# Side-chain chemistry at a nanobody interface with a UPF0175 protein

A largely helical site on the UPF0175 family protein from Methanomicrobia mixes leucines and isoleucines with acidic and basic side chains. The chemical problem for a nanobody is to cover nonpolar surface without stranding the neighbouring charges away from water.

Target sequence: MAETKYVGFRISKNFVAELDELGRIEKKSKSAVIREVFEVGIEEKRKELALELYKKEKASLERAARLAKLSLPDFIDFIESKKVPRDIDVENIKKLLLEELGAEV

Starting nanobody: DVQLVESGGGSVQAGGSLRLSCAASGKVSGVNILGWFRQAPGKEREGVAAGLTVDGSTYYADSVKGRFTVSLDNAENTVYLQMNSLKPEDTALYYCAAIRVYRVRGGTYGKLTYWGQGTQVTVSS

Structure prediction before any mutation:
Amino acid sequence: MAETKYVGFRISKNFVAELDELGRIEKKSKSAVIREVFEVGIEEKRKELALELYKKEKASLERAARLAKLSLPDFIDFIESKKVPRDIDVENIKKLLLEELGAEV
Amino acid sequence: DVQLVESGGGSVQAGGSLRLSCAASGKVSGVNILGWFRQAPGKEREGVAAGLTVDGSTYYADSVKGRFTVSLDNAENTVYLQMNSLKPEDTALYYCAAIRVYRVRGGTYGKLTYWGQGTQVTVSS
Repeated sequence: MAETKYVGFRISKNFVAELDELGRIEKKSKSAVIREVFEVGIEEKRKELALELYKKEKASLERAARLAKLSLPDFIDFIESKKVPRDIDVENIKKLLLEELGAEV
Repeated sequence: DVQLVESGGGSVQAGGSLRLSCAASGKVSGVNILGWFRQAPGKEREGVAAGLTVDGSTYYADSVKGRFTVSLDNAENTVYLQMNSLKPEDTALYYCAAIRVYRVRGGTYGKLTYWGQGTQVTVSS
């Protein structure tokens, strides 16, 4: 059984109406919908913060992936989906390939 | 999140030929290098031949130049290795590999390598 704690706060009437509508569509209580929204929102917030720290050079790629709770490949995909500038060029890819083959770099 | 399935291994006599295939699936769009490695018993794994996905150019280890040909089929996400004039020293477990290259902060490059399960090639004298 997961531990729970009470958290209370005020939100706009528009958000309450949206939560009520989502509850009707999904046939779930308002509190169940709110928990789903928090889970999704926390996941997205973690990824956004991780990307920002990586872009600002305050976290390594590997550390940023851990902060996002993503595998390294999934975090690389996330970065690419946000169209962060890529400056890997063909010559650098070729150099890595030649090293893998034991050929002169 | 890249899956690699090799096929085509087997036993042949020296001087014979084999053709290996490797089908790549999953998140293949980020893969920069497709190629082949091999590992003989008691030895370290070594690169054999590979190609760049961006332009299809191919590169070979010195030990296989002129005998092996790697080719890429981007439409099928498949890499092939044609092995001719096989020698007993080519006996090894052959692995398909997909390599994704990424920039590391500070101007260096890292790699993430996905491996297949391997397919055995045995060359008898």

All structures and outcomes below were predicted computationally, and none was tested by experiment. Each round mutated the best design so far, termed the reference, which changed only where stated. Mutations always refer to the nanobody, and numbering is sequential along each chain.

## The binding loops and the target helices

Round 1 introduced Ser29→Thr in CDR1 and Leu52→Met in CDR2. The starting design could not be placed reliably, so its contacts were unknown. Relative to it, the predicted interaction was neither stronger nor weaker, and the pair was set aside. Met52 lay against target Ile93 and Lys94, while Thr29 found no consistent partner.

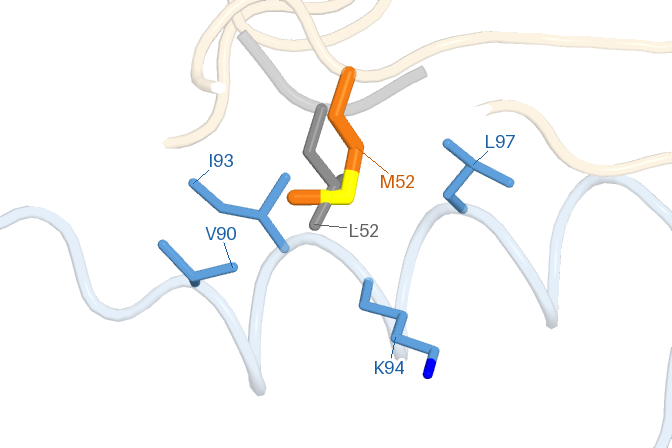
Leu52→Met beside target Ile93 and Lys94, with the old side chain gray, the new one orange and target residues blue. Here and below, any dashes link polar atoms that lie close in one sampled model; the discussion ignores those that don't recur across predictions.

Round 2, again from the unplaced starting design, combined Leu52→Met with Arg100→Lys, Tyr102→Phe and Tyr109→Thr in CDR3. The set amounted to a predicted gain for binding and became the reference. Met52 again met target Ile93 and Lys94, and Thr109 grazed Asn92 and Leu96. Lys100 formed salt bridges with target Asp77 and Glu80, and Phe102 rested on Leu61 and Ile76. Charge pairing and nonpolar burial plausibly helped, although no mutation was isolated.

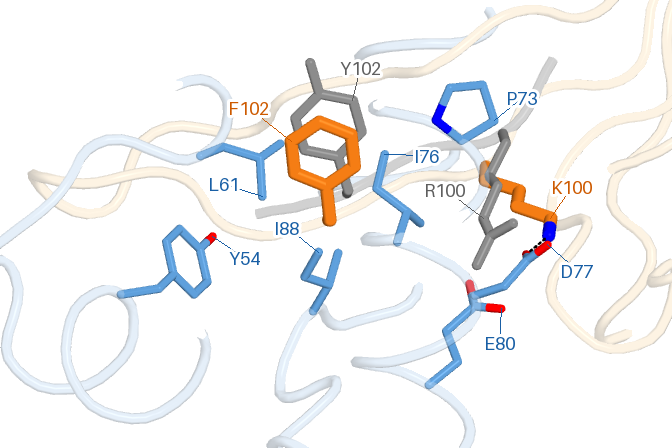
Arg100→Lys and Tyr102→Phe near target Leu61, Ile76, Asp77 and Glu80.

## Around the target's C-terminal helix

Round 3 tested Tyr59→Asp in CDR2 and Ile99→Asn in CDR3. Tyr59 had covered target Lys94, Leu97 and Leu98, and Ile99 had adjoined target Glu100. In short, worse binding was predicted. No dependable geometry emerged, but small polar side chains presumably replaced that packing poorly.

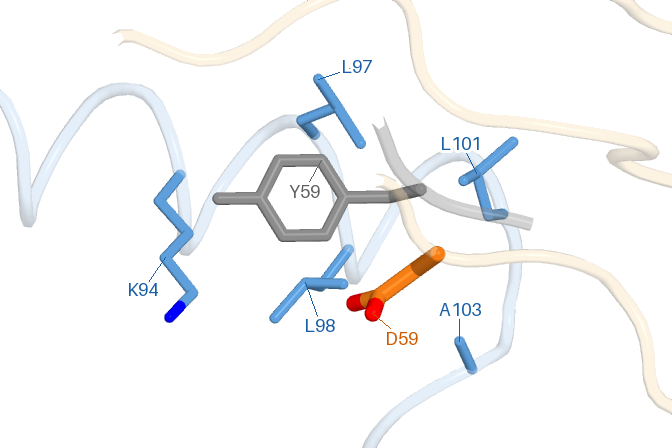
Tyr59→Asp, overlaid on the earlier pose, with target Lys94, Leu97 and Leu98.

Round 4 paired Gly51→Glu in CDR2, where glycine skimmed target Leu97, with Leu112→Thr in CDR3, where leucine met target Pro73. Against the reference, the modelled interaction was weaker. The new contacts were uncertain; a carboxylate beside leucine or reduced cover of proline could have been responsible.

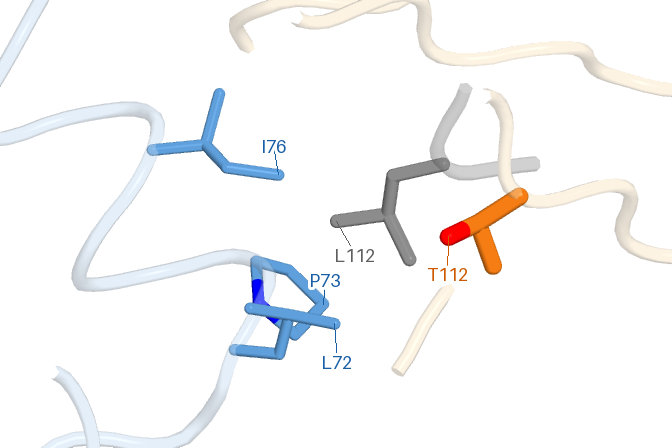
Leu112→Thr near target Leu72, Pro73 and Ile76.

Round 5 made Ile33→Ala in CDR1 and Gly110→Phe in CDR3. Ile33 had nestled against target Ile93 and Leu97, while Gly110 just reached Leu96. This represented a large predicted loss for binding. The variant could not be placed reliably, perhaps because alanine left a cavity or phenylalanine disturbed the loop.

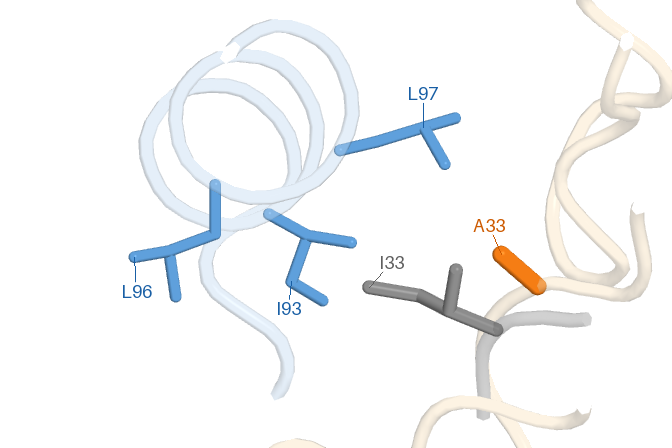
Ile33→Ala facing target Ile93, Leu96 and Leu97.

Round 6 applied Met52→Val opposite target Ile93 and Lys94, and Ile99→Lys opposite target Glu100. The prediction, in brief, was poorer binding. The complex was ill defined, leaving no evidence of a new salt bridge. Valine may have lacked methionine's reach, or lysine may have fitted badly.

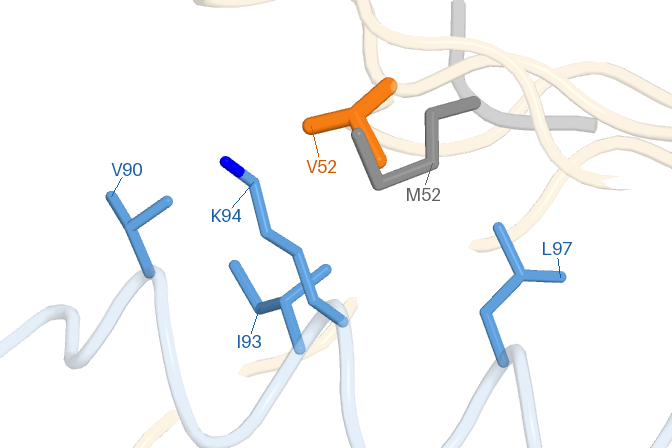
Met52→Val near target Val90, Ile93, Lys94 and Leu97.

## The middle of CDR3

Round 7 introduced Val104→Gly and Arg105→Glu. Val104 had no stable partner, and Arg105 only brushed target Glu57 through Ser60. Compared with the reference, the computed interaction was stronger, and both mutations were carried forward. Glu105 hydrogen-bonded to target Ser60 and formed salt bridges with Arg63 and Arg66, despite the nearby negative charge of Glu62. Gly104 made only glancing contact. Elsewhere, Phe102 gained target Arg86, and Lys100 lost its bridge to Asp77. The charge reversal probably suited the target's arginines, though glycine may also have contributed.

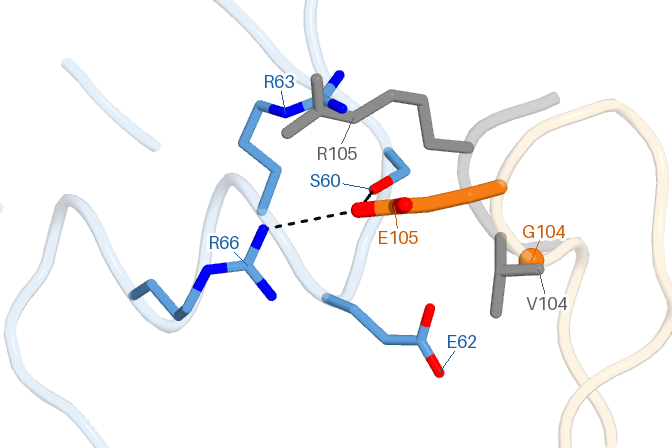
Arg105→Glu and Val104→Gly near target Ser60, Glu62, Arg63 and Arg66, with the old binder overlaid on the new pose.

Round 8 combined Arg103→Lys with Thr108→Gly. Arg103 had lightly touched target Leu61 and Arg86 through Ile88, while Thr108 had no lasting contact. The pair counted as a large predicted gain for binding and entered the reference. Lys103 merely grazed target Asp87 and Ile88, and Gly108 remained unengaged. Glu105 gained packing and a backbone hydrogen bond with target Glu62 but lost its bond to Ser60, and Phe102 left target Ile76 and Arg86. These contacts did not readily explain so large an effect.

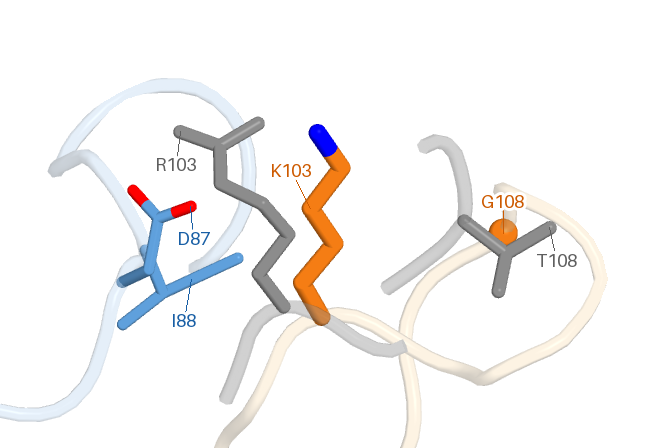
Arg103→Lys and Thr108→Gly with target Asp87 and Ile88.

## Nanobody Phe102 and the surrounding loops

Round 9 made Gly30→Lys, Ala50→Gln, Phe102→Asp and Lys111→Ile. The Gly30 backbone had hydrogen-bonded to target Arg86, and Ala50 had met Leu97. Phe102 had lain on target Leu61, Glu62 and Leu72, while Lys111 touched target Leu96 and paired with Glu100. In sum, much worse binding was expected. No trustworthy placement remained; plausible causes included an acid on a nonpolar patch and removal of a salt bridge.

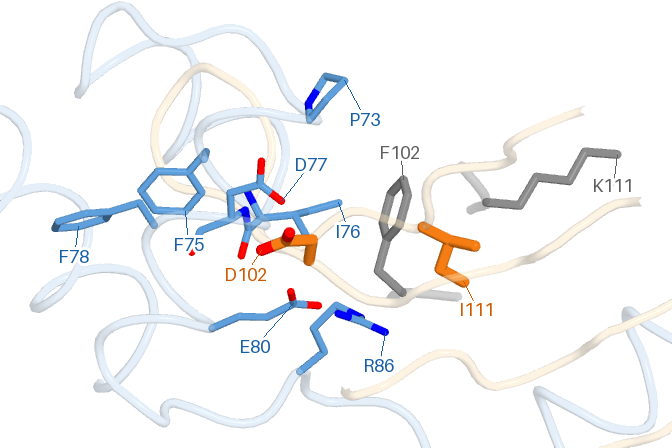
Lys111→Ile and Phe102→Asp, overlaid on the earlier pose, with target Pro73, Ile76, Asp77, Glu80 and Arg86.

Round 10 tested Ile99→Leu beside target Glu100, and Phe102→Val at the contact with target Leu61, Glu62 and Leu72. Relative to the reference, the predicted interaction was far weaker. New contacts could not be assigned, but both replacements were nonpolar, suggesting that size or shape mattered.

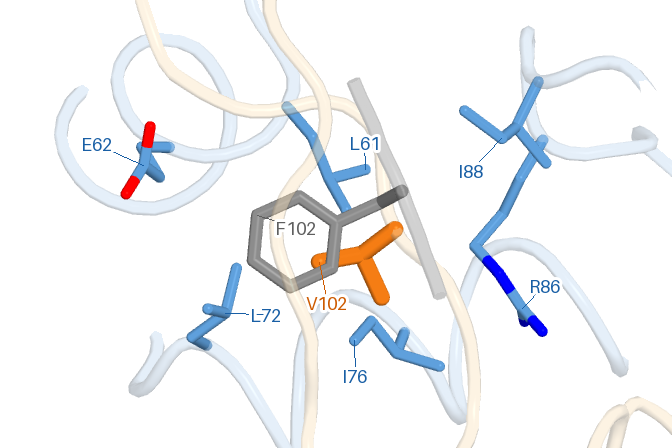
Phe102→Val, overlaid on the earlier pose, with target Leu61, Glu62 and Leu72.

Round 11 placed Phe102→Leu on the same patch and Gly51→Ala at the edge of target Leu97. The result read as a large loss for modelled binding. Ala51 still only skimmed Leu97. Leu102 kept target Leu61 but exchanged Glu62 and Leu72 for Ile76. Nanobody Asn32 and Glu105 lost hydrogen bonds, although Lys27 gained a salt bridge to target Asp77. The aromatic ring may have seated CDR3 in a way leucine could not.

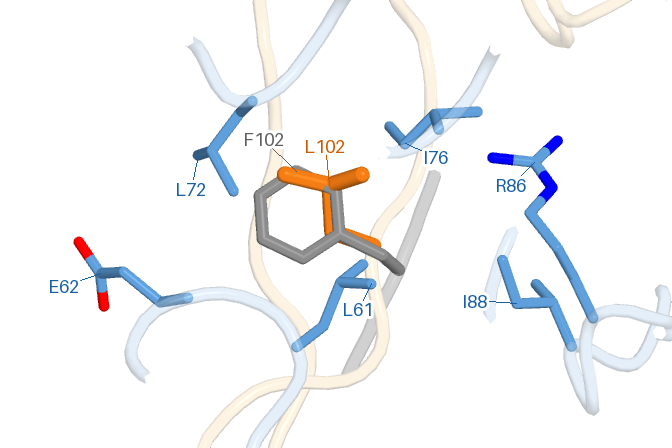
Phe102→Leu among target Leu61, Glu62, Leu72 and Ile76.

## Contacts spanning CDR1, CDR2 and CDR3

Round 12 introduced Lys27→Thr, Asn32→His, Ile33→Val and Gly104→Asp. On the target, Lys27 had contacted Asp77, Asn32 had engaged Arg86 and Ile93, Ile33 had spanned Ile93 and Leu97, and Gly104 had brushed Glu62. Put briefly, binding was predicted to worsen. Thr27 hydrogen-bonded to target Asp77, and Asp104 stayed marginal. His32 lacked the hydrogen bond to target Arg86, and Val33 no longer reached Ile93; either loss could have mattered.

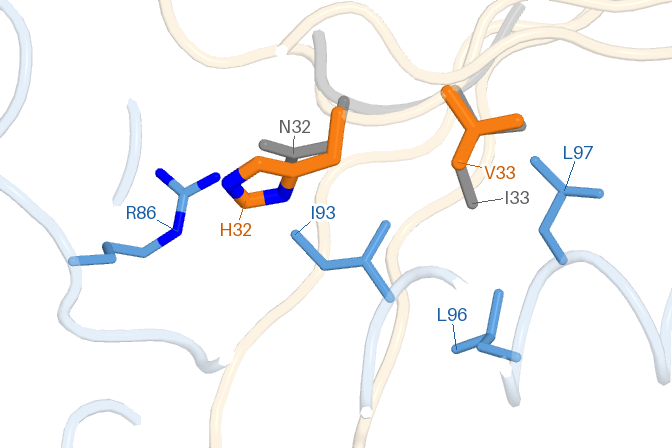
Ile33→Val and Asn32→His near target Arg86, Ile93 and Leu97.

Round 13 paired Lys100→Tyr, at the salt bridge to target Glu80, with Gly110→Trp, at a position by then without a regular partner. Against the reference, the computed interaction was much weaker. Tyr100 leaned on target Glu80, while Trp110 hydrogen-bonded to Glu62 and touched Leu72. The added contacts apparently did not repay the loss of the Glu80 bridge and of that between nanobody Glu105 and target Arg66.

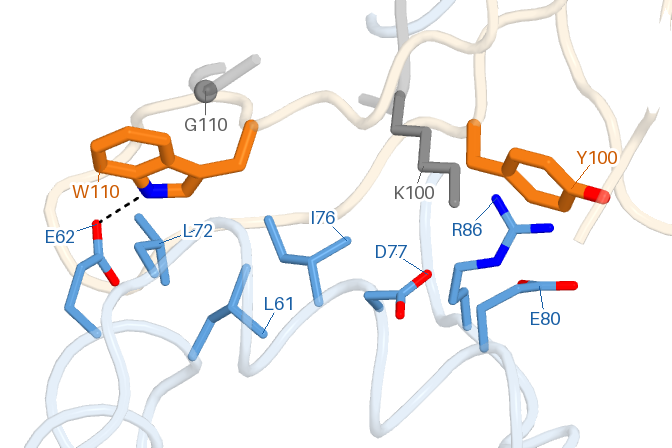
Lys100→Tyr and Gly110→Trp with target Glu62, Leu72 and Glu80.

Round 14 combined Lys27→Glu, Ala50→Gly, Tyr59→Val and Val101→Leu. Lys27 had met target Asp77, and Ala50 and Tyr59 had converged on Leu97. Val101 had fitted against target Ile88, Ile93 and Leu96, its backbone hydrogen-bonded to Arg86. The set amounted to a heavy predicted loss for binding. With the geometry unresolved, repulsion from Asp77 and poorer nonpolar fit remained conjectures.

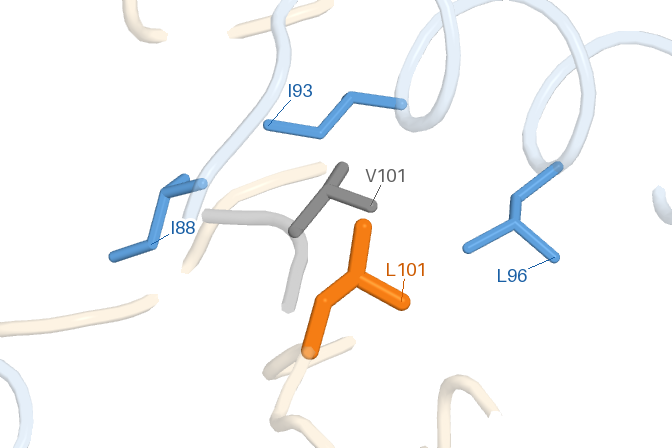
Val101→Leu beside target Ile88, Ile93 and Leu96.

Round 15 made Gly30→Ala at the backbone bond to target Arg86, and Leu112→Met at the contact with target Pro73. In short, far worse binding was predicted. Ala30 kept the bond, Met112 shifted to target Ile76, and Glu105 lost its packing against target Glu62. Such modest rearrangements left the size of the drop unexplained.

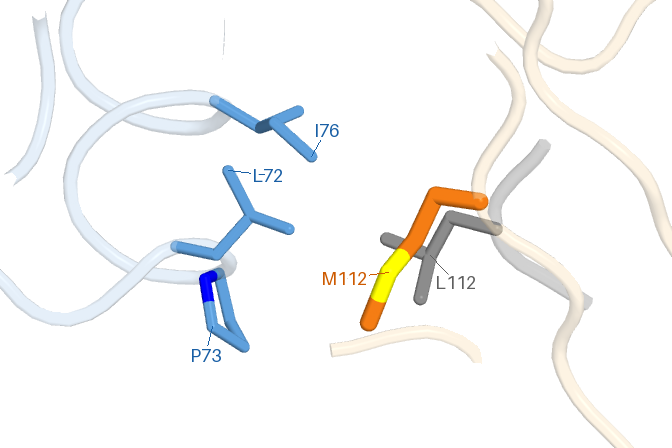
Leu112→Met near target Leu72, Pro73 and Ile76.

Round 16 restored starting residues through Met52→Leu and Glu105→Arg. Met52 had covered target Ile93 and Lys94, and Glu105 had engaged Glu62 and Arg66. Relative to the reference, the modelled interaction was far weaker. Leu52 retained methionine's partners and added target Leu97, whereas Arg105 only grazed target Glu57, and Phe102 slipped off Glu62 and Leu72. The charge reversal seemed the likelier cause, although it was not tested alone.

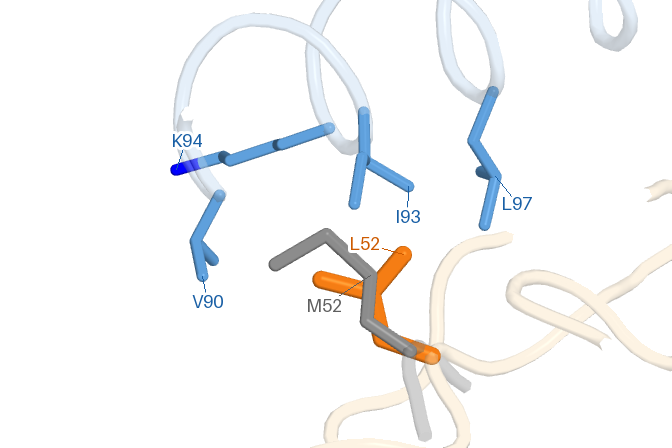
Met52→Leu with target Ile93, Lys94 and Leu97.

## The complete interface

The best design came from round 8 and carried Leu52→Met, Arg100→Lys, Tyr102→Phe, Arg103→Lys, Val104→Gly, Arg105→Glu, Thr108→Gly and Tyr109→Thr. It was predicted to bind far better than the start, with moderate confidence in its interface.

Final nanobody: DVQLVESGGGSVQAGGSLRLSCAASGKVSGVNILGWFRQAPGKEREGVAAGMTVDGSTYYADSVKGRFTVSLDNAENTVYLQMNSLKPEDTALYYCAAIKVFKGEGGGTGKLTYWGQGTQVTVSS

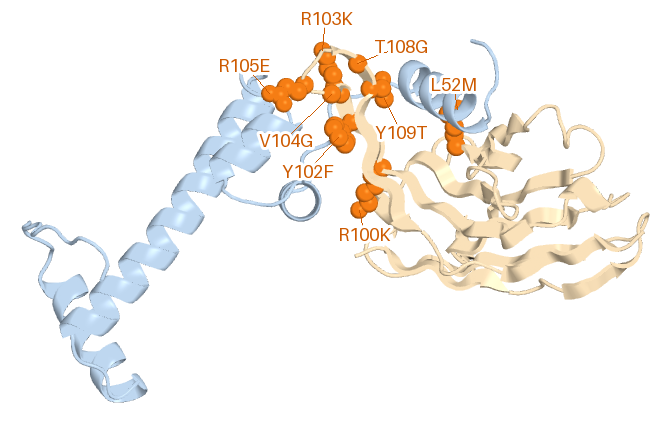
The final complex, with the target pale blue, the nanobody pale orange and side chains differing from the start as orange spheres.

Because mutations always came in groups, preferences at single positions remained inferences. The predictions favored close nonpolar cover of the target's Ile93–Leu98 stretch by nanobody Ile33, Ala50, Met52, Tyr59 and Val101, with aromatic Phe102 on target Leu61 and Leu72, and Leu112 on Pro73. Around this core they favored complementary charges: nanobody Lys100, Glu105 and Lys111 opposite target Glu80, Arg66 and Glu100, respectively. Hydrogen bonds from nanobody Asn32 and the Gly30 and Val101 backbones held target Arg86. The predictions disfavored designs that shrank the packing residues or made them polar, replaced Ile99 or Phe102, removed the salt bridges, or enlarged the nanobody's glycines at 30, 51 and 110.